# Reshaping an antibody against a Leptospira anti-sigma factor antagonist

The target is an anti-sigma factor antagonist from Leptospira, possibly a single domain of the full protein. The site is a largely helical surface with adjoining loops, mixing aliphatic side chains with polar and charged ones.

Target sequence: MSGKERVVISLNYEVLNGDHENLRAFLNSHLEGSPSLVVLDLQEVQVLTSIALGALVAFANRLRSQGTRLETVNVSPKLLEIIKIVSLDQTLGIR

Starting antibody Fv: VH: EVQLVQSGAEVKKPGESLKISCKGSGYSYDDLVIGWVRQMPGKGLEWMGIILLGLSKTRYSPSFQGQVTISADKSITTAYLQWSSLKASDTAMYYCARIDLGSGPIAFDLWGQGTLVTVSS VL: DIVMTQTPLSSPVTLGQPASISCRSSQSLLNSNGFTQLSWLQQRPGQPPRLLIYEASNRASGVPDRFSGSGAGTDFTLKISRVEAEDVGVYYCMQYLQAPWTFGGGTKVEIK

The predicted pose of the binder on its target:
């Protein structure tokens, strides 16, 4: 059982600017291997809409309910400031 | 063209409930943080809290936590400030203001016209 | 809570002369990302507040260049190079580094 214990999901504007249902489906497709850790990589993203942010929060809550750890990495300085203003940095596991 | 329009002045008695509104127009409201600010007669400004409209995610000043409810209805691009039981000390001008997370500065760059709430016997 | 202290309380100014308003915070307003989380607001008589300056020194859209902000750390200044009649009102500094977000007590600018 040397399956995936860690999955990296690289987000970009093509995925984030799609509709909410498509973004949710994209995120959830990475859970098929039942990973113990999911890493959201925001290297290609400087801003998030409220809709995209909401989808990431819903995903984070789903992972928490399943006992799966979440980390979010490569968050730009401006985006990090926005996330902190709305108090979502802990929810999203900002590293 | 872009504005925050607040509901009209209110005259209430102690113990009554009240819900005042702040409606945005001119573009998508989902990416906005709306803050509520109190100005008591002849006094300065006090931050009451904020809400991210798209998620209804709130953050309160400790002085106002449990004293008011901040909420939103994103379908009509509106934030609310609500009291379950008004006190005479709630007599004040209440402003809403925005931070536009999609563009513009990280600052309260647009303010509503204010809602005067008078609570007296 | 971060305490914001403004001086002077009142600034009577002759038309066309400069005005200078001071704001001091009880701790540094520099965030971990290098941004200074201080705004200046103007409230004309009978009107809502209006943003003048954000991040200590950046003028908001539509604000005349006679307004300038400066300072870092805990000491900040708003200057009006040539006061006009429309500049009458109360000016507030505001920090948004740390909740609760807090305002200075205000400085009334008036024409003498």
């Amino acid at each position: 059982m040397s399956g995936k214990e860690r999955v990296v999901i690289s987000l970009n504007y093509e995925v984030l600017n799609g509709d909410h249902e498509n973004l949710r489906a994209f995120l959830n497709s990475h859970l098929e291997g039942s990973p113990s850790l999911v890493v959201l990589d925001l290297q290609e993203v400087q801003v998030l809409t409220s809709i995209a942010l909401g989808a990431l929060v819903a995903f984070a809550n789903r992972l928490r309910s399943q006992g799966t750890r979440l980390e979010t990495v490569n968050v730009s300085p401006k985006l990090l400031e926005i996330i902190k203003i709305v108090s979502l940095d802990q929810t999203l596991g900002i590293r | 063209e872009v504005q925050l329009v607040q509901s009209g002045a209110e005259v209430k008695k102690p113990g009554e409930s009240l819900k005042i509104s702040c409606k945005g127009s001119g573009y998508s409201y989902d990416d906005l943080v709306i803050g509520w600010v109190r100005q008591m007669p002849g006094k300065g400004l006090e931050w009451m809290g904020i809400i991210l409209l798209g998620l209804s995610k709130t953050r309160y000043s400790p002085s106002f936590q449990g004293q008011v409810t901040i909420s939103a209805d994103k379908s009509i691009t509106t934030a609310y400030l609500q009291w379950s039981s008004l006190k005479a000390s709630d007599t004040a001008m209440y402003y809403c203001a925005r931070i536009d997370l999609g563009s513009g500065p990280i600052a309260f760059d647009l303010w509503g016209q204010g809602t005067l709430v008078t609570v007296s016997s | 809570d971060i305490v914001m202290t403004q001086t002077p309380l009142s600034s009577p100014v002759t038309l066309g002369q400069p005005a200078s308003i001071s704001c001091r915070s009880s701790q540094s307003l520099l965030n971990s990302n290098g941004f200074t989380q201080l705004s200046w607001l103007q409230q004309r008589p009978g009107q809502p507040p209006r943003l003048l300056i954000y991040e200590a020194s950046n003028r908001a859209s539509g604000v005349p260049d006679r307004f300038s902000g400066s300072g870092a750390g805990t000491d900040f200044t708003l200057k009006i190079s040539r006061v006009e009649a429309e500049d009458v009102g109360v000016y507030y500094c505001m920090q948004y580094l740390q909740a609760p977000w807090t305002f200075g007590g205000g400085t009334k600018v008036e024409i003498k």

Every structure and every effect on binding here is a computed prediction, with no measurement behind it. Heavy- and light-chain residues carry the prefixes H: and L:, while target residues carry none. Numbering is sequential along each chain, not by an antibody scheme.

## 1. H:glycine 102 to leucine

H:Gly102, in CDR-H3, has no persistent contact with the target. With leucine there, the mutant outperforms the starting design in silico, and the replacement is kept. H:Leu102 rests against Thr49, and L:Phe35 gains contact with Pro77. The added side chain probably covers surface that glycine leaves exposed.

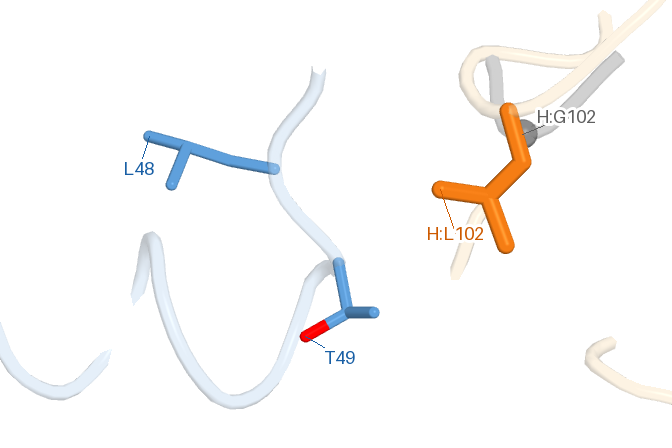
H:glycine 102 to leucine, with the old residue in gray, the new one in orange, and the target's Leu48 and Thr49 in blue. Each close-up shows one of several predicted models, with close polar atoms joined by dashes; only those that persist from model to model count as bonds in the text.

## 2. H:glycine 104 to leucine

Further along the loop, H:Gly104 only grazes Lys78. Predicted affinity decreases with leucine, so glycine stays. The leucine lies against Lys78 and L:Phe35 reaches Glu81, but H:Ile106 loses Lys78 and L:Gln37 loses its hydrogen bond to Glu81. The bulk seems to disturb its neighbors.

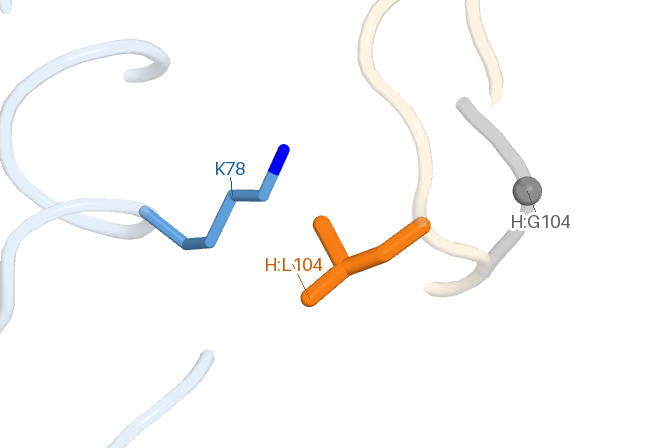
H:glycine 104 to leucine, beside Lys78.

## 3. H:leucine 55 to phenylalanine

In CDR-H2, H:Leu55 sits against the target's Leu53 and Gly54. The phenylalanine mutant ranks lower than the best design so far and is dropped. The ring keeps those contacts and adds Leu88, so the contacts alone do not explain the result. A flat ring may fit this helix surface less comfortably than a branched chain.

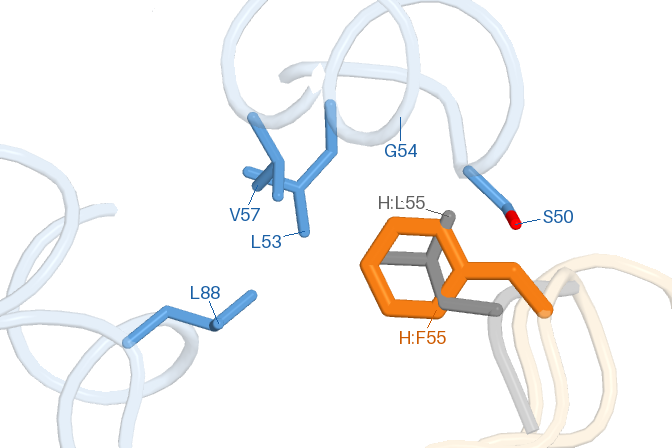
H:leucine 55 to phenylalanine, with Ser50, Leu53, Gly54, Val57 and Leu88.

## 4. H:isoleucine 106 to arginine

H:Ile106 of CDR-H3 nestles among Lys78, Glu81 and Ile82. Arginine is expected to reduce affinity and is not retained. The mutant cannot be placed reliably, leaving its contacts unknown. Arginine could in principle pair with Glu81, but a long, charged chain is probably a poor substitute for compact hydrophobic packing.

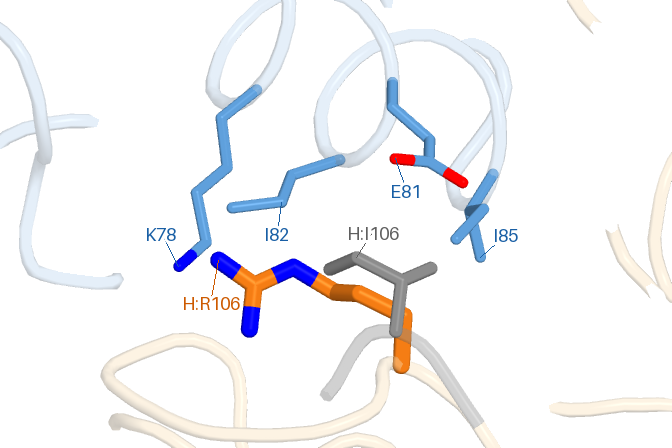
H:isoleucine 106 to arginine, with Lys78, Glu81, Ile82 and Ile85.

## 5. H:leucine 52 to tyrosine

H:Leu52, in CDR-H2, touches Val86. The tyrosine mutant is predicted to bind more tightly and becomes the best design so far. H:Tyr52 keeps Val86 and extends to Ser50 and Leu53, while L:Phe35 picks up Lys78. This broader coverage apparently outweighs the losses: H:Leu55 leaves Leu53 and Gly54, and L:Asn31 gives up a hydrogen bond to Glu81.

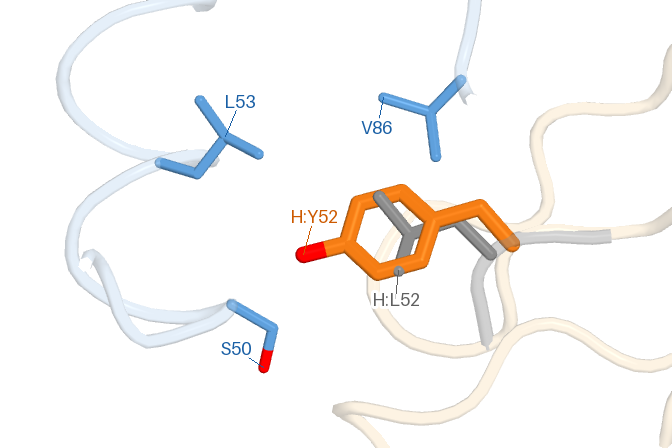
H:leucine 52 to tyrosine, with Ser50, Leu53 and Val86.

## 6. H:glycine 104 to leucine, alongside H:Tyr52

Leucine again replaces H:Gly104, which still just brushes Lys78. On this background the mutant ranks far lower and is discarded. Its modelled placement is too uncertain to interpret, though the outcome fits the idea that the loop has trouble accommodating bulk here.

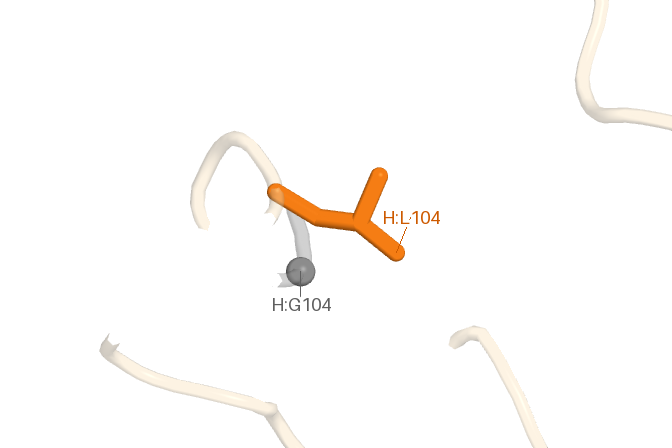
H:glycine 104 to leucine, with no target residue near enough to draw.

## 7. L:phenylalanine 35 to isoleucine

The ring of L:Phe35, in CDR-L1, spans Pro77, Lys78 and Glu81. Isoleucine leaves predicted affinity essentially unchanged, and phenylalanine stays. L:Ile35 makes only glancing contact with Glu81, and L:Asn33 loses Leu80. Since this thinning costs so little, those contacts may contribute less than their extent suggests.

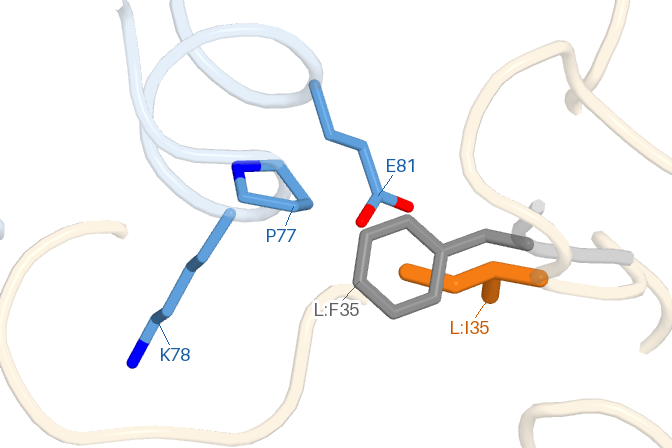
L:phenylalanine 35 to isoleucine, with Pro77, Lys78 and Glu81.

## 8. H:tyrosine 52 to phenylalanine

This replacement removes only the hydroxyl from H:Tyr52, which covers Ser50, Leu53 and Val86. The mutant underperforms in silico, so tyrosine remains. Phenylalanine touches the same residues. The hydroxyl therefore seems to matter, although the contacts do not show why.

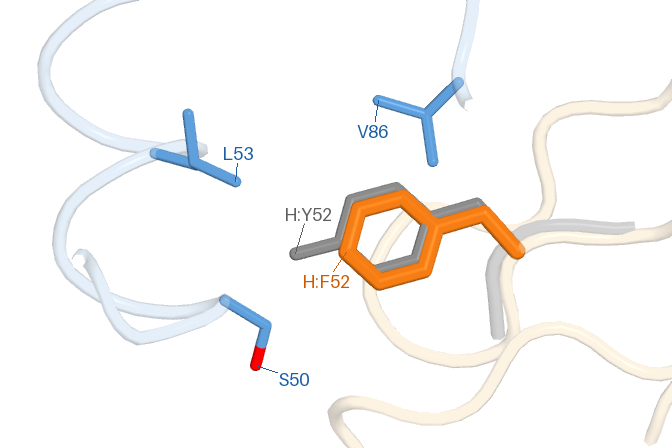
H:tyrosine 52 to phenylalanine, with Ser50, Leu53 and Val86.

## 9. H:lysine 57 to isoleucine

H:Lys57, in CDR-H2, lies along Ser87 and Leu88. Predicted affinity increases with isoleucine, which is carried forward. H:Ile57 touches just Leu88, and H:Leu55 regains Gly54. An aliphatic side chain is plausibly a better partner for leucine, with no charge to keep solvated.

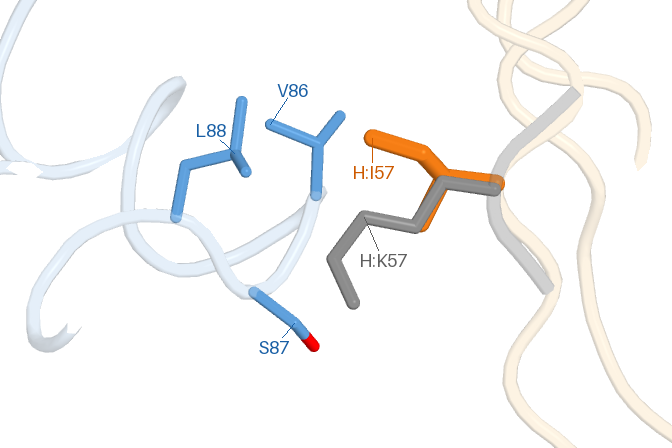
H:lysine 57 to isoleucine, with Val86, Ser87 and Leu88.

## 10. H:leucine 53 to proline

H:Leu53 also belongs to CDR-H2 but makes no lasting contact with the target. The proline mutant ranks higher and is the new best design so far. Proline makes no lasting contact either, so any explanation is indirect. Its ring restricts the backbone and may steady the loop next to H:Tyr52.

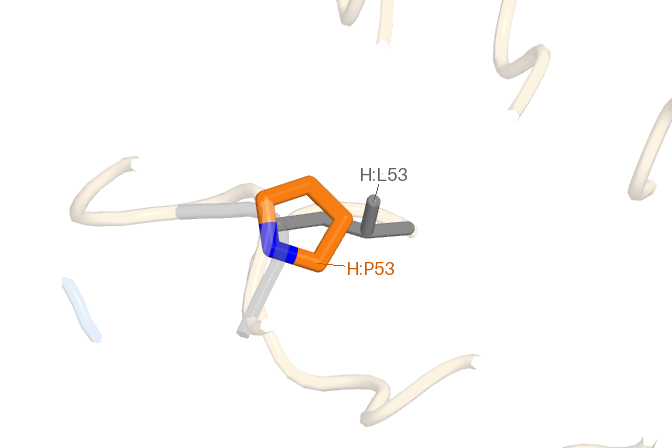
H:leucine 53 to proline, with no target residue close enough to show.

## 11. H:tyrosine 52 to arginine

Arginine takes the place of the ring that meets Ser50, Leu53 and Val86. This mutant is predicted to bind much more weakly and is set aside. No dependable arrangement of the complex emerges. Losing the ring and bringing a charge next to Leu53 and Val86 is a likely cause.

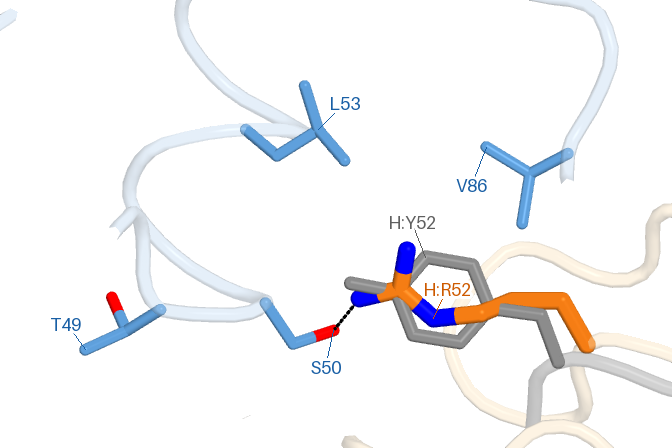
H:tyrosine 52 to arginine, with Thr49, Ser50, Leu53 and Val86.

## 12. H:glycine 104 to tyrosine

H:Gly104, at the edge of contact with Lys78, now receives an aromatic side chain. The replacement is expected to reduce affinity and is not kept. Tyrosine settles against Lys78, as leucine does in mutant 2. That contact may not repay the loss of glycine's small size or backbone freedom.

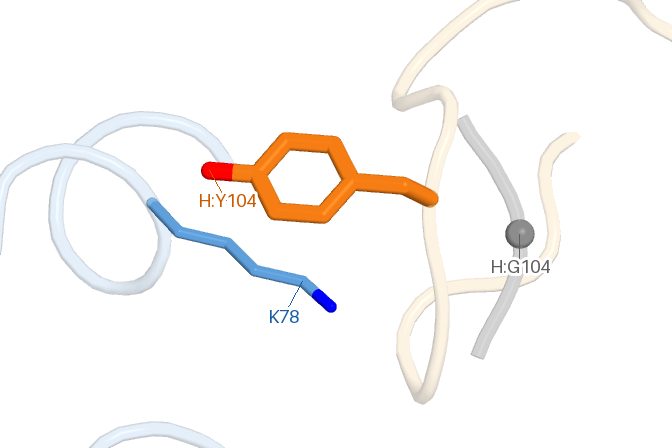
H:glycine 104 to tyrosine, beside Lys78.

## 13. H:glycine 104 to arginine

The same glycine, still skimming Lys78, becomes arginine. Predicted affinity decreases sharply, and the best design so far stands. Arginine hardly engages Lys78, and L:Ser32 loses a hydrogen bond to Lys84. Repulsion from Lys78 may add to the apparent cost of bulk here.

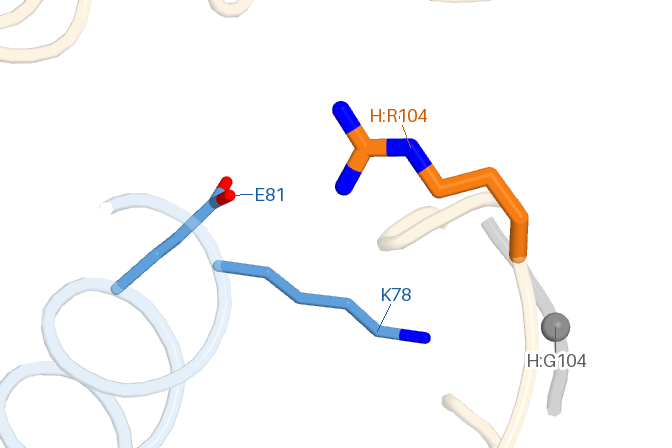
H:glycine 104 to arginine, with Lys78 and Glu81.

## 14. L:glutamine 37 to serine

L:Gln37, in CDR-L1, both presses against Glu81 and hydrogen-bonds to it. Serine is expected to enhance affinity and is adopted. It keeps the hydrogen bond without the packing, and L:Glu55 no longer sits near the like charge of Glu81.

Elsewhere, H:Arg59 gains a hydrogen bond to the Lys84 backbone, H:Leu102 reaches Val47, and L:Asn33 trades a bond to the Pro77 backbone for one to that of Val75. L:Ser32 loses its bond to Lys84. The shorter side chain probably lets the interface resettle with less repulsion.

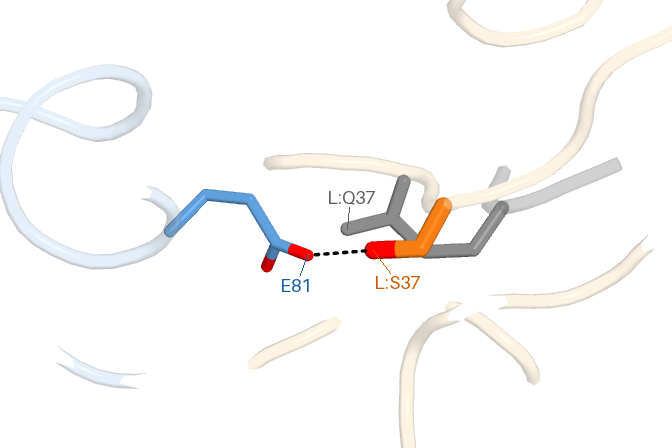
L:glutamine 37 to serine, beside Glu81.

## 15. H:tyrosine 52 to leucine

Here H:Tyr52, lying across Ser50, Leu53 and Val86, reverts to the starting residue. The mutant underperforms by a wide margin in silico, so tyrosine is retained. Leucine reaches only Val86. H:Leu55 loses Gly54, H:Leu102 loses Val47, and H:Arg59 loses its bond to the Lys84 backbone.

Hydrogen bonds involving backbone atoms appear between H:Asp30 and Ser50, H:Gly104 and Lys78, and L:Asn33 and Pro77, but evidently do not compensate. Tyrosine seems to support the fit well beyond its own contacts.

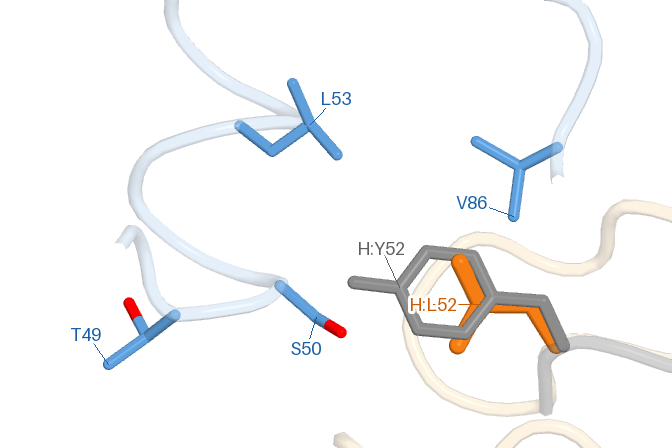
H:tyrosine 52 to leucine, with Thr49, Ser50, Leu53 and Val86.

## 16. H:aspartate 31 to histidine

H:Asp31, in CDR-H1, leans on Thr49 and hydrogen-bonds to both the backbone and side chain of Ser50. With histidine the mutant ranks far lower, and aspartate stays. H:His31 only brushes Thr49 and Ser50, while H:Tyr52 loses Ser50 and Leu53, and H:Leu102 loses Thr49. H:Arg59 gains packing against Ser87. The carboxylate probably anchors this end of the site in a way the bulkier imidazole cannot.

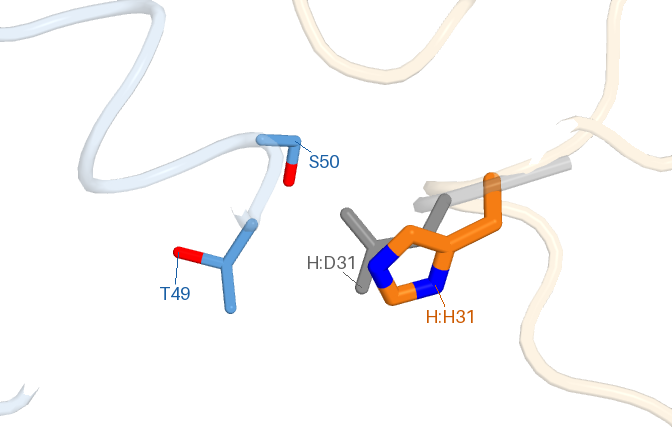
H:aspartate 31 to histidine, with Thr49 and Ser50.

## The final design and what this target wants

The best design overall is mutant 14, which combines H:Tyr52, H:Pro53, H:Ile57, H:Leu102 and L:Ser37. It ranks far higher than the start, and its interface is predicted with confidence.

Final sequence: VH: EVQLVQSGAEVKKPGESLKISCKGSGYSYDDLVIGWVRQMPGKGLEWMGIIYPGLSITRYSPSFQGQVTISADKSITTAYLQWSSLKASDTAMYYCARIDLLSGPIAFDLWGQGTLVTVSS VL: DIVMTQTPLSSPVTLGQPASISCRSSQSLLNSNGFTSLSWLQQRPGQPPRLLIYEASNRASGVPDRFSGSGAGTDFTLKISRVEAEDVGVYYCMQYLQAPWTFGGGTKVEIK

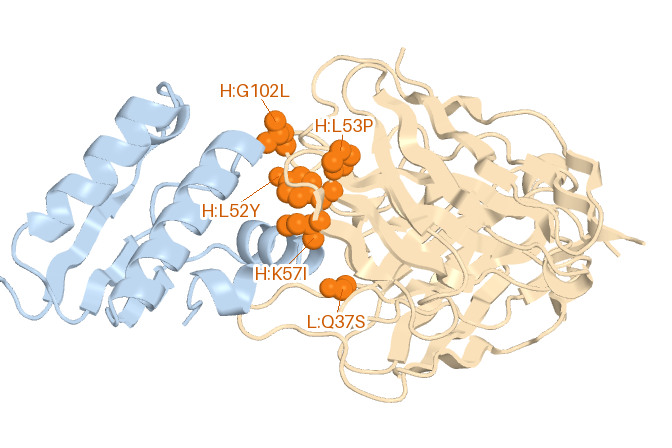
The whole final complex, with the target in pale blue, the binder in pale orange, and the side chains that differ from the start as orange spheres.

The predictions favor a hydrophobic center held by polar anchors. Tyrosine at H:52, spanning Ser50, Leu53 and Val86, is preferred to leucine, phenylalanine and arginine. Aliphatic side chains suit H:55 against Leu53 and Gly54, H:57 against Leu88, H:102 against Val47 and Thr49, and H:106 against Lys78 and Ile82. Among the anchors, the predictions prefer aspartate at H:31 for Ser50 and a small serine at L:37 for Glu81. Proline at H:53 and glycine at H:104 are also favored, perhaps for loop shape.

The modelled interface also includes H:Ile50 and L:Trp101 on Ile85, H:Leu101 on Ile82, L:Tyr96 on Glu81, and hydrogen bonds from H:Arg59 and L:Asn33, though no mutant tests these positions. L:35 accepts either phenylalanine or isoleucine.

The predictions argue against arginine at H:52, H:104 or H:106, histidine at H:31, phenylalanine at H:55, and bulk at H:104, even where the larger side chain adds a contact.